# Recognition of an actinomycete glyoxalase by a minibinder

The target is a glyoxalase from Actinomycetes, and the sequence shown may be one domain of it.

Target sequence: MTAHAAHQPGQPPVPTVWPCLHCTHAPTVIDWLVTALGFVETARHTEGDSVVHAELLWPEGGGVMLGDHVRGDDDPHATPAGAAVSFLVTHDSDAVYARARAAGAEVVMELHDTDYGDHGFSVRDPEGNVWSVGQYRGQPTPTPTPGSAGPGSAGAGSAGVGPAGAGS

Starting binder, 74 residues: LKAANLKKKTIEEDDGKTYRLYLFKLPEDGIAVAQVVEIDPEGRVSGRFYPFELTDKTPEEYLEEALEKFKKEN

Folding the sequences together gives this model.
Amino acid sequence: MTAHAAHQPGQPPVPTVWPCLHCTHAPTVIDWLVTALGFVETARHTEGDSVVHAELLWPEGGGVMLGDHVRGDDDPHATPAGAAVSFLVTHDSDAVYARARAAGAEVVMELHDTDYGDHGFSVRDPEGNVWSVGQYRGQPTPTPTPGSAGPGSAGAGSAGVGPAGAGS
Amino acid sequence: LKAANLKKKTIEEDDGKTYRLYLFKLPEDGIAVAQVVEIDPEGRVSGRFYPFELTDKTPEEYLEEALEKFKKEN
């Protein structure tokens, strides 16, 4: 009855990179992430009426941290609420798209195929953050070659966090 | 959000695993989408989405089928 399976095959690893979102009303964003996209909330810490820290896992791997912007304008870690763009990977972007529409999510970009072989869409959360969802998993690490023009090379510093960021 | 299109179910198994099951219906497209989330005793999370054609199945029937598919694949 005690802990027999510390790690099971096929489970995603515990995330080691956690994007952090600053919210004006974190409970609304958390509820939306859970309902519209299917995140799992795993931690929530409050001080008074404010959510100062929350953790959500993407069940196919990865996670995000978020919380209310409770510090003053001089906080060096603060970013504007609603400014994030994130790319989520799923095995079935059609299914996630249907769920997001059933939940009434604001569609920024309809489900489509891209020139680089992705199949995805984008939605906007209640605070304006953009969540792109696709099936592209990044390229394997290649042997380095001089001057490559890979998917990310055309627009270094472009907006967006996915393969499509070069099109901004 | 449209709460009427969402059904939830939680199953706790004897081995300490928890399954959280969600069903969304999109009648205008004729689709139902289930999500299966597995949480192991250490709190690790995994999951998958399962689309279905919308039929006369009950929400419970969709979720049972989705859970069966998940267990076969994982």

The site includes a target helix running from Asp94 to Ala103, the strand residues Val40, Leu57 and Trp58, and loops bearing Gln11, Gly38, Pro59 and His91. The binder meets it mainly with its second, third and fourth strands.

All structures and outcomes here are computed, not measured. Each candidate adds binder mutations to the working design, the best so far, and is compared with it.

## Candidate 1

Lys2Leu, Asn5Trp and Lys25Ile alter peripheral residues: Lys2 grazes the target's Ala103, and the other two its Ala102. Predicted binding is essentially unchanged, and the starting binder remains the working design. The replacements also just skim the target, probably burying too little surface to matter.

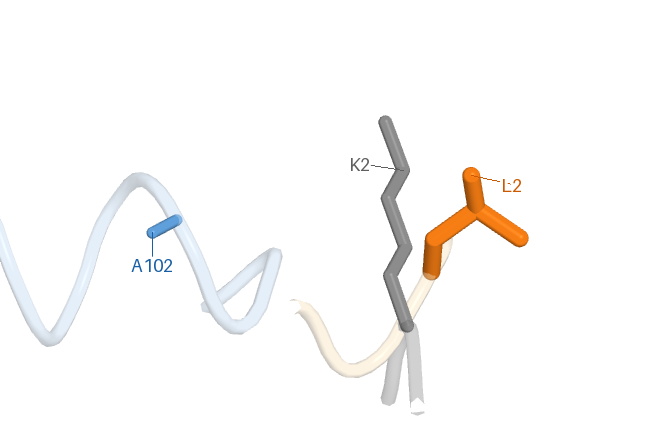
Lys2Leu near the target's Ala102, with the old side chain gray, the new one orange and target residues blue. Here and below, any dashes link polar atoms that lie close in one sampled model; the text follows the consensus of the predictions, so the two can differ.

## Candidate 2

Gln35Arg, Glu42Ala and Phe49Val come together. Gln35, in strand 3, hydrogen-bonds to the target's Gly38 backbone and Arg99; Phe49, in strand 4, rests against its Trp58 and Val96; Glu42 has no steady partner.

Predicted affinity decreases sharply, and the candidate is dropped. No reliable binding mode emerges. Arginine may be repelled by the target's Arg99, and valine may leave a gap, but their effects cannot be separated.

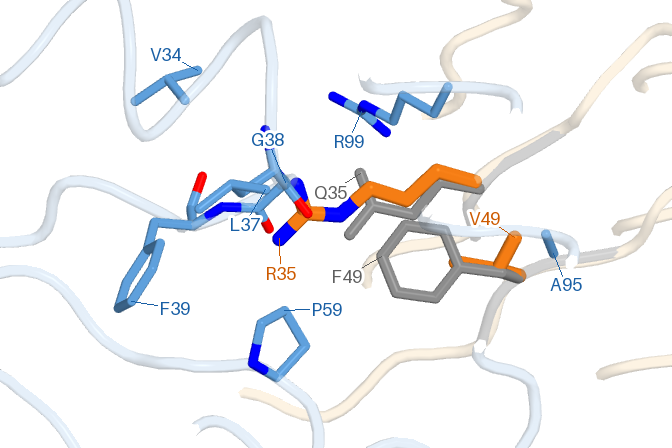
Phe49Val and Gln35Arg overlaid on the earlier pose, near the target's Gly38, Pro59, Ala95 and Arg99.

## Candidate 3

Phe49His alone replaces the ring lying against the target's Trp58 and Val96. Predicted binding is much stronger, and this becomes the working design. Histidine keeps the Val96 contact and trades that with Trp58 for a hydrogen bond to the target's Arg99. The spot seems to suit a flat ring with a polar edge, since neutral histidine can accept a hydrogen bond from arginine.

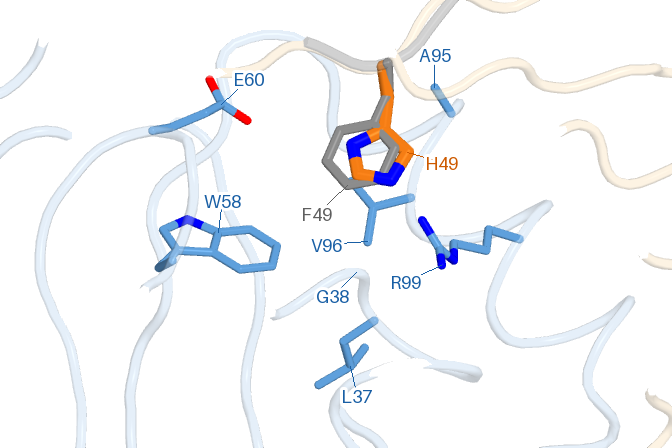
Phe49His among the target's Trp58, Val96 and Arg99.

## Candidate 4

This candidate carries Asn5Lys, Gly47Ala and Pro51Arg. Asn5 has no steady contact, while in strand 4 Gly47 forms a backbone hydrogen bond with the target's Pro59 and Pro51 touches its Asp92 and Ala95.

Predicted affinity decreases, so none is kept. Lys5 reaches the target's Ala102 and Arg51 forms a salt bridge with its Asp92, but Ala47 meets Pro59 without the hydrogen bond. The binder's Val45 and His49 also lose contacts, suggesting that the added methyl group displaces the strand.

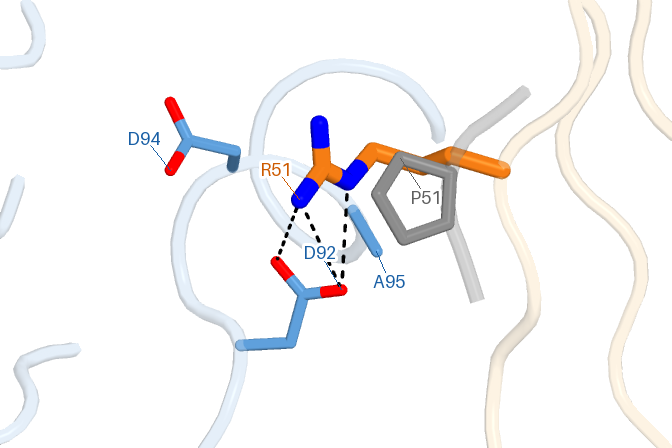
Pro51Arg beside the target's Asp92, Asp94 and Ala95.

## Candidate 5

Val33Glu, Asp40Asn and Val45Gln all fall within the interface. Val33 touches the target's Ala95, Asp40 hydrogen-bonds to its Gln11, and Val45 nestles against its Val40, Leu57 and Pro59.

Predicted binding is far weaker, and the working design stands. The complex cannot be modelled with confidence. A plausible cause is the cost of burying polar groups where the valines met nonpolar surface.

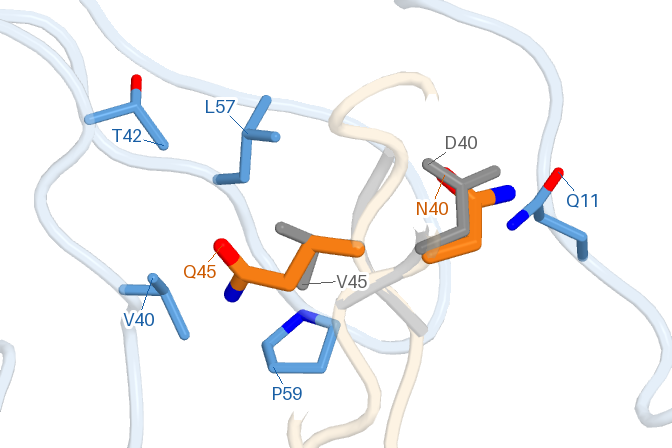
Val45Gln and Asp40Asn overlaid on the earlier pose, near the target's Gln11, Val40, Leu57 and Pro59.

## Candidate 6

The mutations are Leu1Phe, Leu26Ile and Arg48Glu. Leu1 contacts the target's Trp32, Thr35 and Ala103; Leu26, in strand 2, covers its Ala98, Arg101 and Ala102; Arg48 lies against its His91.

A large decrease in predicted affinity rules the set out. Phe1 retains only Thr35, and Ile26 only Ala102. Glu48 hydrogen-bonds to the target's His7 and His91 but approaches its Glu60, so charge repulsion may compound the poorer packing.

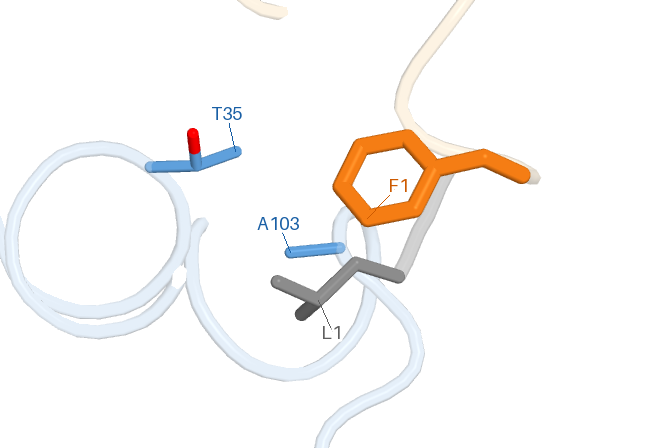
Leu1Phe by the target's Thr35 and Ala103, with the old binder overlaid on the new pose.

## Candidate 7

Leu1Tyr changes the same terminal residue, Gly47Leu the glycine bonded to the target's Pro59, and Phe70Ile a helix residue that brushes its Pro9. Predicted binding is much weaker, and these are discarded. The binder finds no dependable placement. As with alanine, a side chain at position 47 may obstruct the backbone's approach, though neither substitution is tested alone.

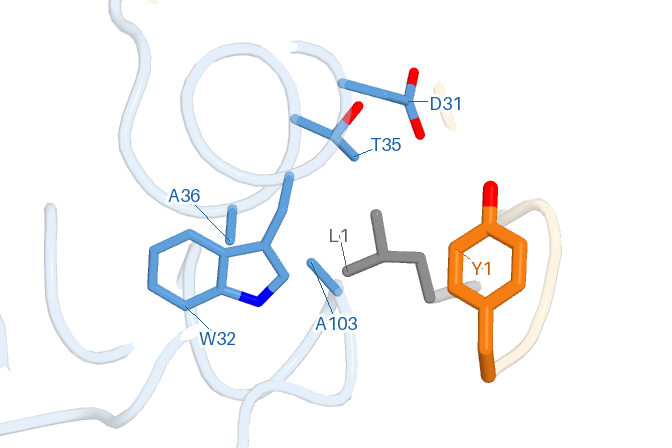
Leu1Tyr overlaid on the earlier pose, near the target's Trp32, Thr35 and Ala103.

## Candidate 8

Arg44Asn shortens a strand 4 residue that leans on the target's Gln11 and Val14. Predicted affinity holds about level, and Arg44 stays. Asparagine hydrogen-bonds to the backbone of the target's Ala6, perhaps exchanging one modest contribution for another.

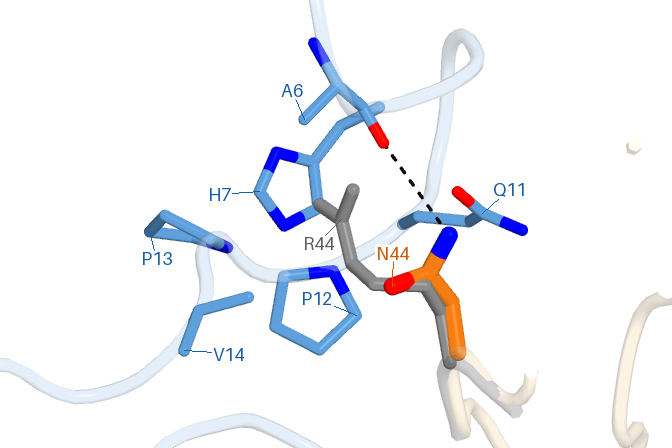
Arg44Asn near the target's Ala6, Gln11 and Val14.

## Candidate 9

Ile31Ala trims a strand 3 residue in light contact with the target's Ala98. Predicted binding is weaker, so isoleucine is retained. Alanine makes no steady contact. So faint a loss hardly explains the result; a β-branched side chain may also support the binder's strand.

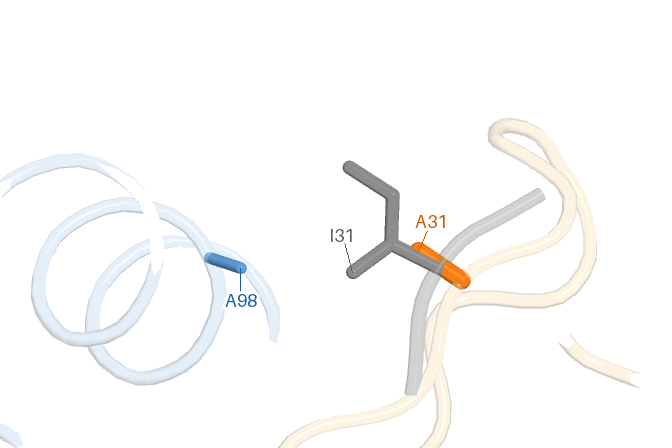
Ile31Ala opposite the target's Ala98.

## Candidate 10

Phe24Trp and Leu26Glu alter the strand 2 residues covering the target helix around Ala102, while Glu38Leu changes one without a steady partner. Predicted affinity decreases steeply, and the candidate is set aside.

Trp24 keeps the contacts with the target's Arg99 and Ala102 and adds Thr35, and Leu38 remains unengaged. Glu26 only skims the helix, forming no salt bridge with Arg101. Losing leucine's nonpolar cover is a likely contributor.

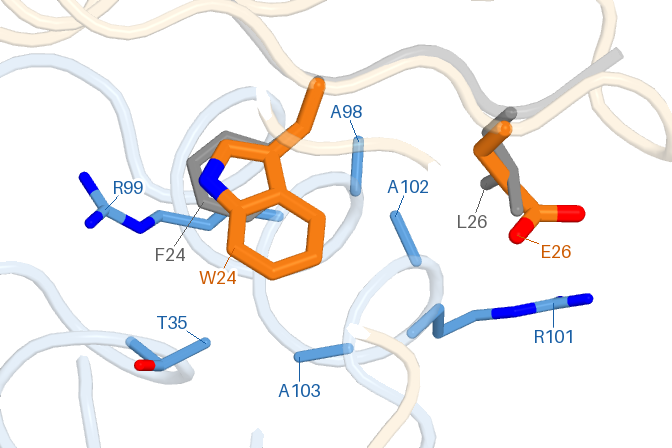
Phe24Trp and Leu26Glu against the target's Thr35, Ala98, Arg99, Arg101 and Ala102.

## Candidate 11

Ile31Val revisits the residue beside the target's Ala98. Predicted binding is much the same, leaving the working design in place. Valine preserves both the light contact and the β-branch, either of which could explain why it is tolerated better than alanine.

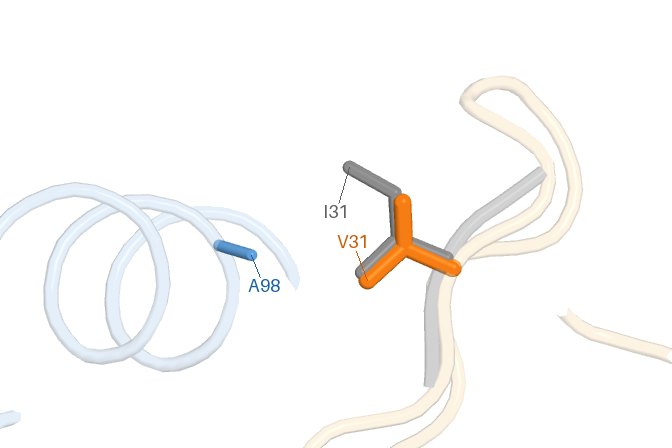
Ile31Val next to the target's Ala98.

## Candidate 12

Leu6Pro, Gln35Asp and Ser46Pro each alter a strand. Leu6 has no steady contact, Gln35 links the target's Gly38 and Arg99, and Ser46 brushes its Gln11 loop and Pro59.

Predicted binding is far weaker, and nothing carries forward. The docking becomes uncertain. Proline lacks the backbone NH used in strand pairing, and aspartate cannot donate glutamine's hydrogen bond to a backbone carbonyl; either could be responsible.

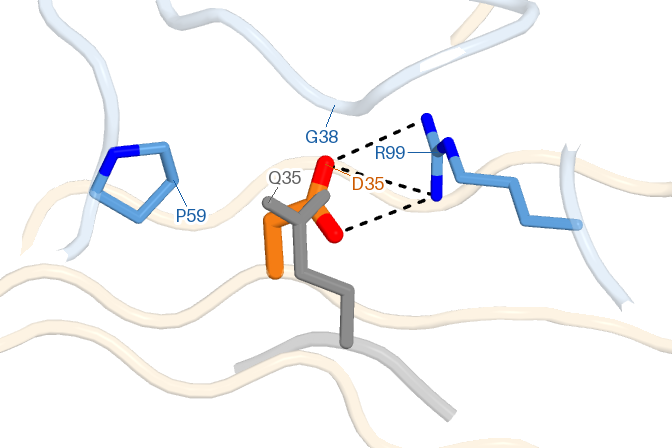
Gln35Asp near the target's Gly38, Pro59 and Arg99.

## Candidate 13

Ala4Gly changes a loop residue with no steady contact, Ile31Val returns beside the target's Ala98, and Pro51Leu replaces the ring touching its Asp92 and Ala95. Predicted affinity increases, and all three enter the working design.

Leu51 lies against the target's Asp94 and Ala95, the binder's Val33 now reaches Arg99, and Gly4 stays unengaged. Ile31Val alone makes little difference, so the gain probably involves the other mutations, perhaps through a closer fit along the helix.

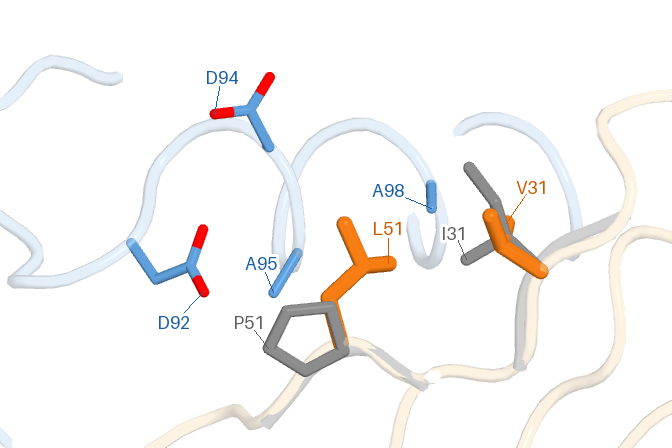
Pro51Leu and Ile31Val along the target's Asp92, Asp94, Ala95 and Ala98.

## Candidate 14

Asp29His, Glu38Ala and His49Thr are combined. The loop residue Asp29 forms a salt bridge with the target's Arg101, Glu38 has no steady partner, and His49 engages the target's Val96 and Arg99.

Predicted affinity decreases greatly, and the set is rejected. His29 merely grazes Arg101, while Thr49 touches Ala95 in place of histidine's partners. Losing polar links to both target arginines probably accounts for much of the decline.

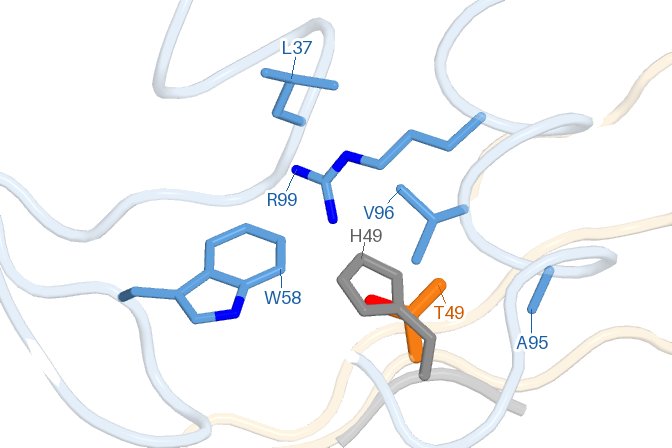
His49Thr near the target's Ala95, Val96 and Arg99.

## Candidate 15

Asn5Leu and Lys25Tyr replace residues that brush the target's Ala102, and Lys72Glu changes a helix residue with no steady target contact. Predicted binding is stronger, making this the working design.

Tyr25 still only grazes Ala102, and neither Leu5 nor Glu72 engages the target. The binder's N-terminus appears to rearrange: Gly4 gains a backbone hydrogen bond with Ala102 as Leu1 loses its contacts. The effect may be indirect, and no single mutation can be credited.

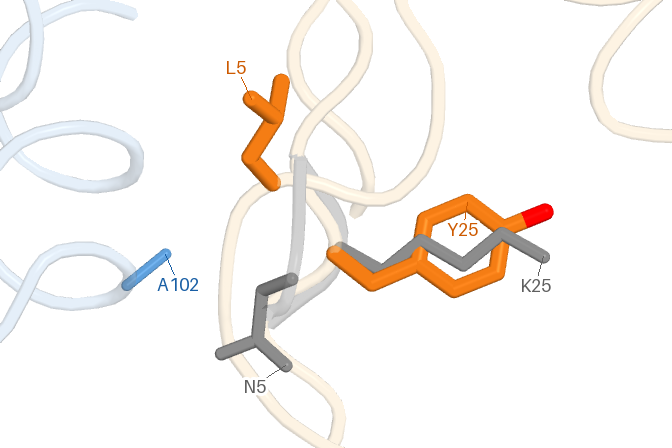
Lys25Tyr and Asn5Leu near the target's Ala102.

## What the target favors

Candidate 15 is the best overall, with much stronger predicted binding than the start and a confidently modelled interface. It carries Ala4Gly, Asn5Leu, Lys25Tyr, Ile31Val, Phe49His, Pro51Leu and Lys72Glu.

Final sequence: LKAGLLKKKTIEEDDGKTYRLYLFYLPEDGVAVAQVVEIDPEGRVSGRHYLFELTDKTPEEYLEEALEKFKEEN

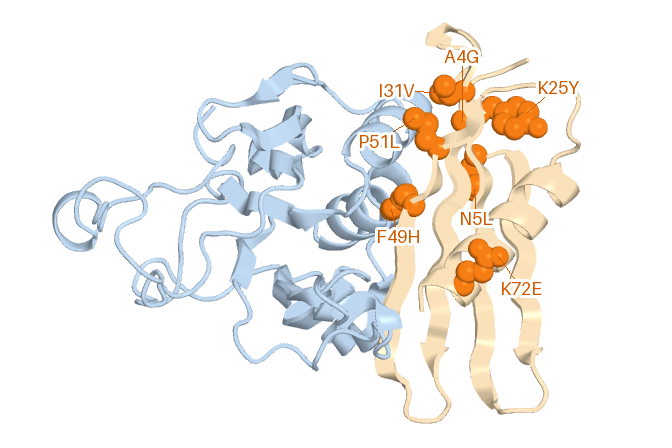
The final complex, with the target pale blue, the binder pale orange and side chains that differ from the start as orange spheres.

The predictions favor nonpolar cover of the target helix by the binder's Phe24, Leu26, Val33 and Leu51, with isoleucine or valine at position 31. The binder's Val45 supplies similar cover for the target's Val40, Leu57 and Pro59.

They also favor well-placed polar partners. The binder's His49, the clearest single gain, and Gln35 hydrogen-bond to the target's Arg99, while its Glu28 and Asp29 pair with Arg101. Its Gly47 and Gly4 make backbone hydrogen bonds to the target's Pro59 and Ala102.

The predictions disfavor alanine at binder position 31. On the less certain evidence of combined mutations, they also disfavor a side chain at 47, polar replacements at 26, 33 or 45, charge at 35, an acid at 48, small residues at 49, and proline at 6 or 46.